The target is a universal stress protein from Vibrionaceae.

Target sequence: MNYKHILVAIELSEDSNLLIDKAVFFAKQFQAEVSFIHIDGTHGEIYPELIDIQKDHNECPVSEHSIEQLQKFERYADYKIKHCFVGTGNLSDKLESTINDSQVDLLICGHHHDFWSKLLSYSKHLINKSPVDILVVPIS

Starting minibinder sequence: MLSDEEIERLAREALEGYEDEELKEIAYVQFVRMFKRLQKRGEELTEEKVREILKLYVKVFFDN

In silico complex, binder last:
């Protein structure tokens, strides 16, 4: 079994360094490519598409501060990040197209175990409908 | 090709050394689903291969 492209769902919080470390460790075992995705859900879906901030610097529906934080995470990773996708709305809605278009075969995302019932509800929906393997890891 | 019961046994075996029962249940459910999914896609899994991969999953899941 060999993962080729791992997508990491990044929150803009201090816990994201731990998630990135776990994802890069896993990617190194398979020599997999790594990409980031960040979805800003605070304002609903403002823009229907994802933007790869490595390729398009014009305008992006998220703040410049958010872009700078993502670029800081890219530098922190100590591993080549193939794409850094940004969008608005809901992560589960954006994953299917991203996974298919970029040939992602594993999604890694973090979760605080304090909200286990919320994790079970969200993860079951995502896992059951996802075309890829999903690994949710604790980051508290 | 492993049976569902063999996959489930291997996942429980990998988690035996851990004390947080809630976190182990989260890990168990994910590991079993991932291996069953891999086999449905045609991956050739042996007990040795599954144990090897489980060591990586457990390390990612529990290590800081």
């Amino acid at each position: 079994m060999n993962y080729k492209h791992i997508l990491v769902a990044i929150e803009l919080s201090e816990d994201s360094n731990l998630l990135i470390d776990k994802a890069v460790f896993f990617a190194k075992q398979f020599q997999a490519e790594v990409s980031f995705i960040h979805i800003d859900g605070t304002h609903g879906e403002i823009y229907p598409e994802l933007i790869d901030i490595q390729k398009d610097h014009n305008e992006c529906p998220v703040s410049e501060h958010s872009i700078e934080q993502l670029q800081k995470f890219e530098r922190y990773a100590d591993y080549k990040i193939k794409h850094c996708f940004v969008g608005t709305g809901n992560l589960s809605d954006k994953l299917e197209s991203t996974i298919n278009d970029s040939q992602v075969d594993l999604l890694i995302c973090g979760h605080h175990h304090d909200f286990w019932s919320k994790l079970l509800s969200y993860s079951k929906h995502l896992i059951n409908k996802s075309p890829v393997d999903i690994l949710v890891v604790p980051i508290s | 090709m492993l049976s569902d019961e063999e996959i489930e046994r291997l996942a429980r075996e990998a988690l035996e050394g851990y004390e947080d029962e809630e976190l182990k249940e989260i890990a168990y459910v994910q590991f079993v689903r991932m291996f069953k999914r891999l086999q449905k896609r045609g991956e050739e899994l042996t007990e040795e291969k599954v144990r090897e991969i489980l060591k990586l999953y457990v390390k990612v899941f529990f290590d800081n």

All structures and binding effects here were computed rather than measured, so read each as a prediction.

If Q30->F were made in the starting binder, binding would probably be severely compromised. In helix 2, Q30 had rested against target L135 and V136 and hydrogen-bonded to the V136 backbone. The mutant could not be placed reliably on the target. A phenyl ring cannot form that bond, which may explain the loss. The starting design remained the baseline.

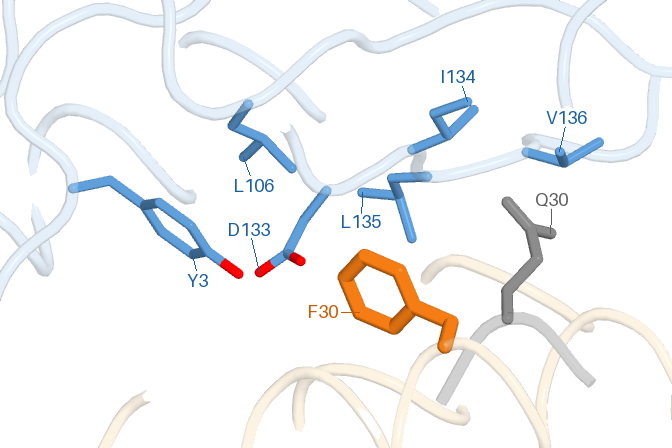
Q30->F near target L135 and V136, with the old side chain in gray, the new one in orange and target residues in blue. These views use one predicted model apiece and draw its polar contacts as dashes; the text follows the consensus of the predictions, so the two can differ.

N64->Q had essentially no effect on predicted binding. Either amide at the binder's C-terminus only grazed target L18. Binder I26 lost its contact with target L119 at no apparent cost, and the baseline kept N64.

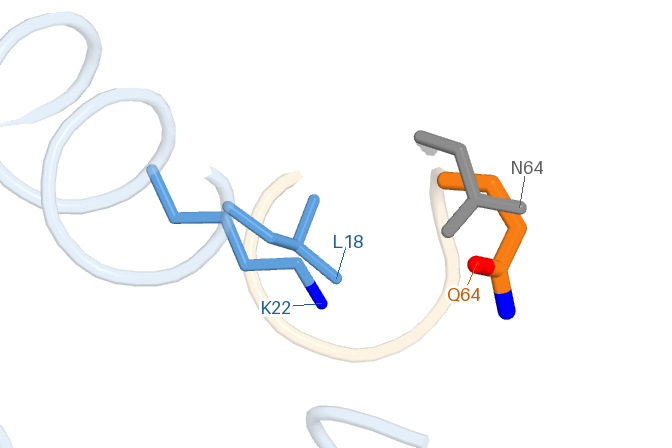
N64->Q near target L18 and K22.

The M34->R mutant was classified as strongly affinity-reducing in the prediction. M34, in helix 2, had lain against target D133, and arginine left no dependable bound arrangement. A nearby acid did not guarantee a salt bridge, perhaps because the site could not accommodate a bulky charged group. M34 stayed.

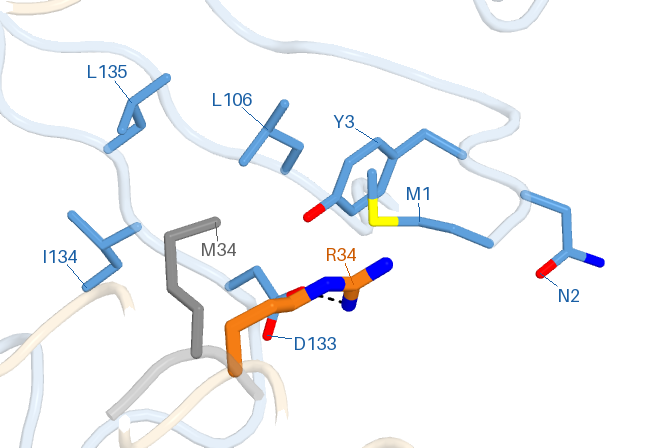
M34->R near target M1, Y3 and D133.

With Y57->L, modeled binding rose. The helix 3 tyrosine had hydrogen-bonded to target Y3 and packed against target F26, and leucine kept only the packing. Binder M34 also lost contact with target D133, and binder R37 with target P131 and V132. These losses do not explain the gain, though a smaller aliphatic side chain may have fitted more easily. This mutant became the baseline.

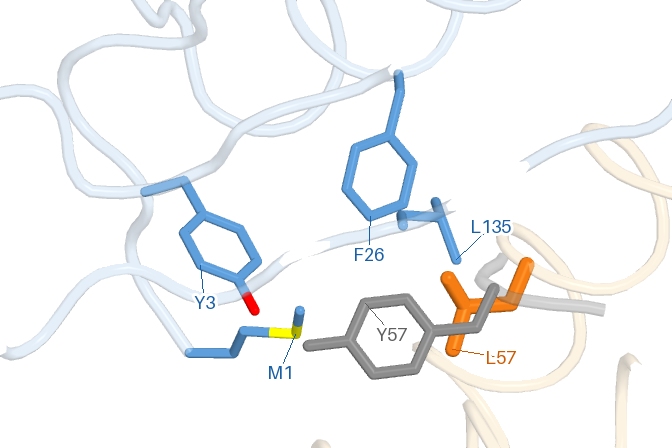
Y57->L near target Y3, F26 and L135.

For the F61->L variant, predicted binding deteriorated. At the end of helix 3, leucine still touched target L135, V137 and P138, but the binder's backbone hydrogen bond from this position to target K22 disappeared. The larger ring probably filled this hydrophobic patch better and held the backbone in place. F61 was retained.

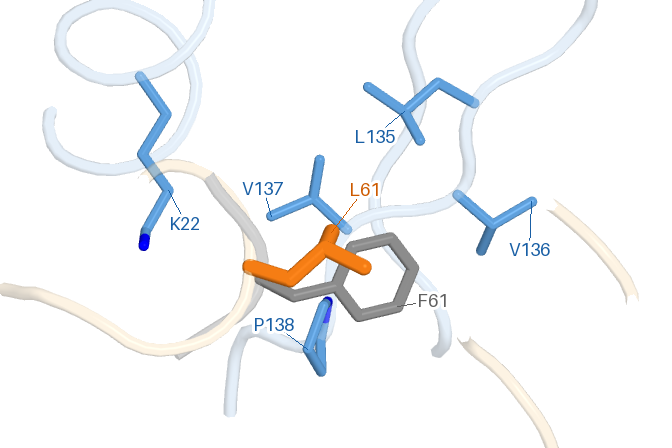
F61->L near target K22, L135, V137 and P138.

The computed binding verdict on L38->Q was an improvement. In helix 2, leucine had leaned on target M1, whereas glutamine only brushed target Y3 and D133. The salt bridge from binder R41 to target D133 also vanished. The contacts offer no clear reason for the gain, although a polar residue may suit this edge of the site. Q38 joined L57 in the baseline.

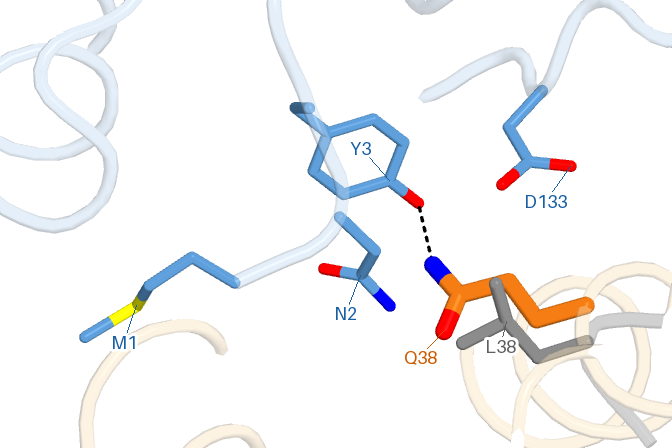
L38->Q near target M1, Y3 and D133.

If K59->R were made, binding would be expected to stay about the same. Both long, positively charged side chains reached from helix 3 to lie against target F25, apparently doing the same job. The baseline kept K59.

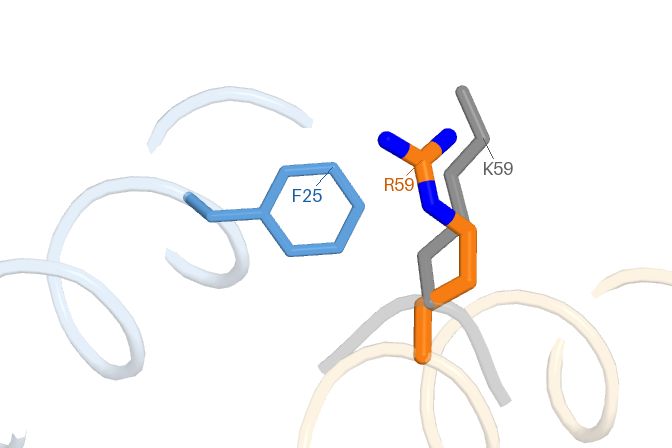
K59->R beside target F25.

Together, Q30->L, Q38->L and E43->V greatly weakened predicted binding. Binder L30 touched target I127 and V136 but lacked glutamine's hydrogen bond to the V136 backbone. Binder L38 settled against target Y3, and loop residue 43, previously without a lasting contact, reached target M1. Binder V29 also met target K124, and binder R41 regained its salt bridge. The added contacts did not rescue the mutant. Losing the hydrogen bond and reversing the favorable mutation at 38 were both plausible causes. None of the three was kept.

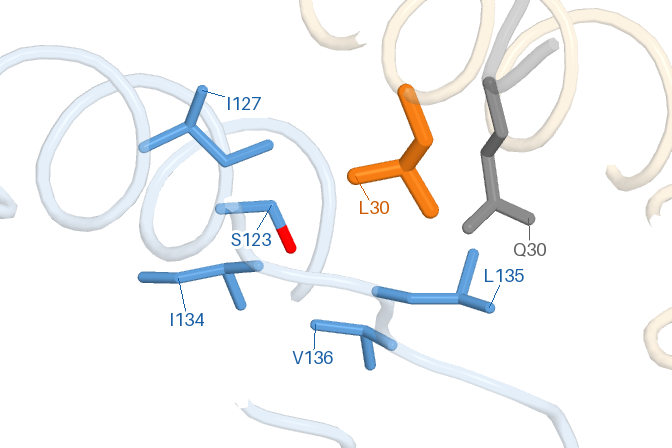
Q30->L near target I127, L135 and V136.

The mutant combining Q30->F, R41->E and V60->L was predicted to be strongly affinity-reducing. In the baseline, Q30 had bonded to the target backbone, R41 had skimmed target P131, and V60 had nestled against target F25, F26 and V137. No trustworthy complex emerged for the mutant. Q30->F alone had done similar damage earlier, so little could be learned about its companions. The baseline stood.

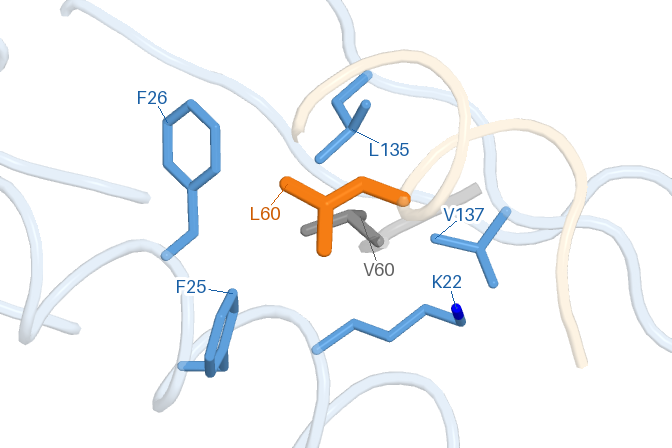
V60->L near target F25, F26 and V137.

When Q30->R, L56->E and F61->Y were tried together, modeled binding dropped sharply. The binder's position became uncertain, leaving no new contacts to interpret. The mutations removed the glutamine that bonded to target V136, put a charge where L56 had met target F25, F26 and Q29, and added a hydroxyl near target V137 and P138. Any of these could have hurt, and all were discarded.

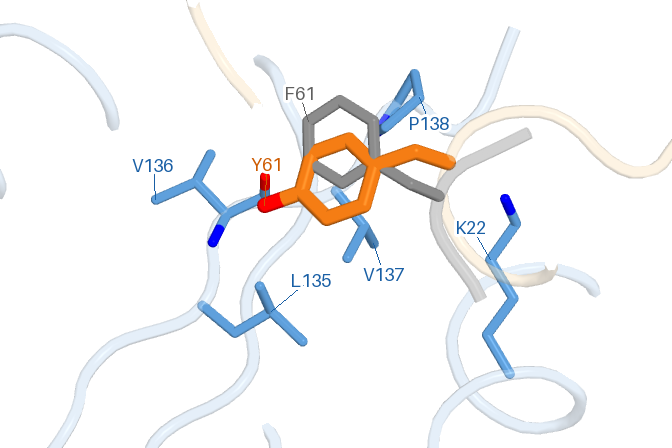
F61->Y, with the variant laid onto the earlier design's pose, near target K22, V137 and P138.

For the L57->F variant, binding was predicted to deteriorate. Phenylalanine kept the contact with target F26 but exchanged target L135 for M1. Nearby, binder L56 lost target F26, while binder V60 gained packing against target K22. Both aromatic residues had now fared worse than leucine, suggesting that the ring itself, and not just tyrosine's hydroxyl, fitted poorly here. L57 stayed.

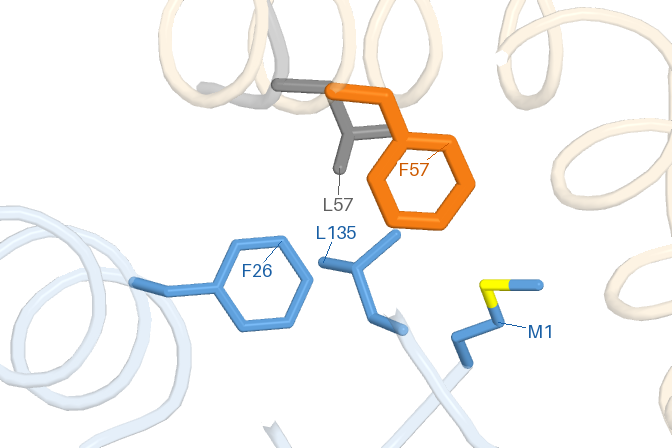
L57->F near target M1, F26 and L135.

The verdict on E8->K was that predicted binding held steady. Neither side chain at this helix 1 position made lasting contact with the target, which probably explains why reversing the charge mattered so little. The mutation was not carried forward.

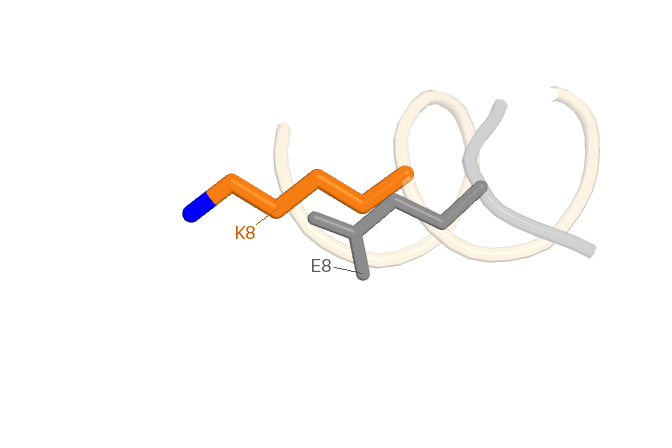
E8->K, with no target residue close enough to be drawn.

If Q38->R were made, predicted binding would be largely untouched. Where glutamine had lightly touched target Y3 and D133, arginine hydrogen-bonded to the backbone of target M1. Binder R41 recovered its salt bridge with target D133, but binder F61 lost its backbone bond to target K22. These changes may have canceled out, and the result fitted a preference for polar residues at 38. Q38 remained.

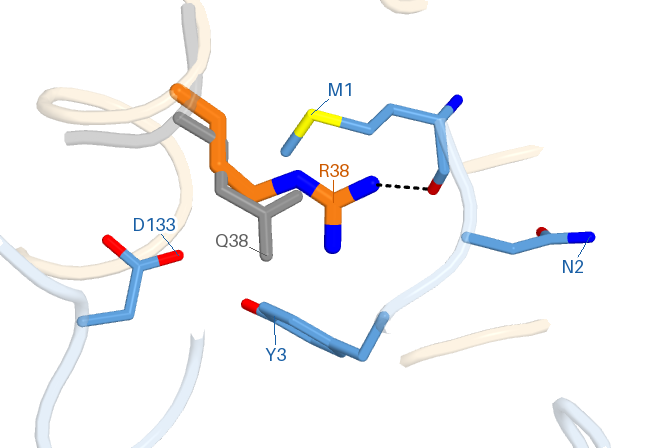
Q38->R near target M1, Y3 and D133.

The combination of R37->L, R41->A and L56->M weakened computed binding. In helix 2, R37 had bonded to the backbone of target S130, lain along P131 and V132, and formed a salt bridge with D133. Leucine replaced all this with packing against target I127, while A41 lost arginine's light touch on target P131. Binder M56 kept target F26 and Q29 but traded F25 for F30. Elsewhere, binder M34 gained target M1, and binder F61 lost its bond to target K22. Removing R37's polar interactions was a likely cause, though it was not tested alone. The baseline was unchanged.

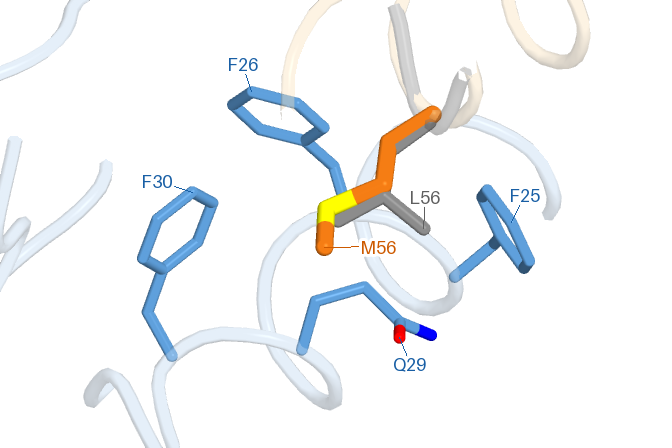
L56->M near target F25, F26, Q29 and F30.

The prediction classed the V60->Q mutant as strongly affinity-reducing. In helix 3, glutamine preserved valine's backbone bond to target K22 and its contacts with F25 and F26, but packed against K22 instead of V137. Binder L56 lost target F26, and binder F61 lost its bond to target K22. New contacts from binder V29, Q30 and M34 did not compensate. A longer, polar side chain probably suited this hydrophobic spot poorly, and V60 was kept.

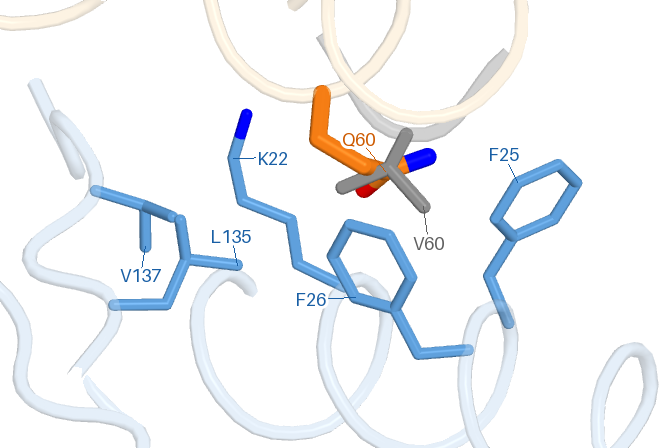
V60->Q near target K22, F25, F26 and V137.

With K40->A, I53->N and L56->I together, modeled binding rose. Position 40 in helix 2 had no persistent target contact before or after. In helix 3, N53 touched target M1 where isoleucine had touched target F30, and I56 held on to target F26 and Q29 while releasing F25. Binder M34 and L57 also gained target M1, with L57 giving up target L135, and binder R41 again paired with target D133. Closer packing around target M1 may have helped, but no single mutation could be credited. All three entered the baseline.

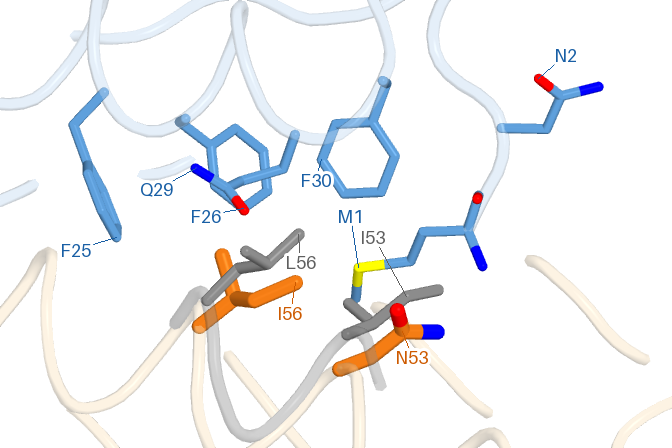
L56->I and I53->N near target M1, F25, F26, Q29 and F30.

For the E22->G variant, predicted binding persisted about unchanged. Although this helix 2 glutamate had touched target W116 in the starting design, it had no stable contact in the baseline, and glycine made none either. There was apparently little to lose at the interface. E22 stayed.

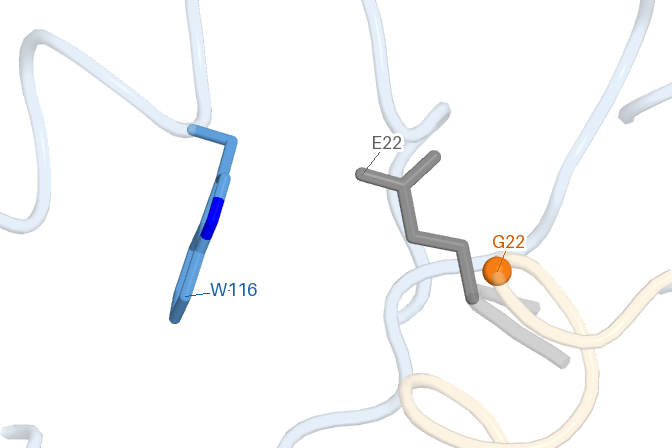
E22->G near target W116.

The best design overall carried L38->Q, K40->A, I53->N, L56->I and Y57->L. It was predicted to bind far better than the starting design, and its interface was modeled with confidence.

Final sequence: MLSDEEIERLAREALEGYEDEELKEIAYVQFVRMFKRQQARGEELTEEKVRENLKILVKVFFDN

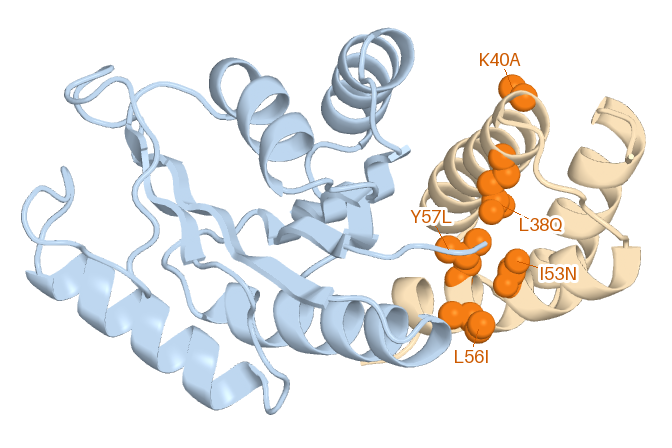
The whole final complex, with the target in pale blue, the binder in pale orange and the side chains that differ from the start as orange spheres.

Against this target, the predictions favored well-fitted hydrophobic side chains on binder helix 3. These were leucine rather than an aromatic residue at 57, against target M1 and F26; compact valine at 60, against target F25 and F26; and phenylalanine at 61, over target L135, V137 and P138. The binder backbone at 60, 61 and 63 hydrogen-bonded to target K22. N53 and I56, along with A40 in helix 2, were supported only as a set.

On helix 2, the predictions favored glutamine at 30 to bond with the target V136 backbone, methionine at 34 beside target M1 and Y3, and a polar residue at 38. Less directly, they supported arginines at 37 and 41 facing target D133. The substitutions tried at binder positions 8, 22, 59 and 64 made little difference. The predictions argued against replacing Q30, placing arginine at 34, restoring a ring at 57, putting glutamine at 60 or shrinking F61 to leucine.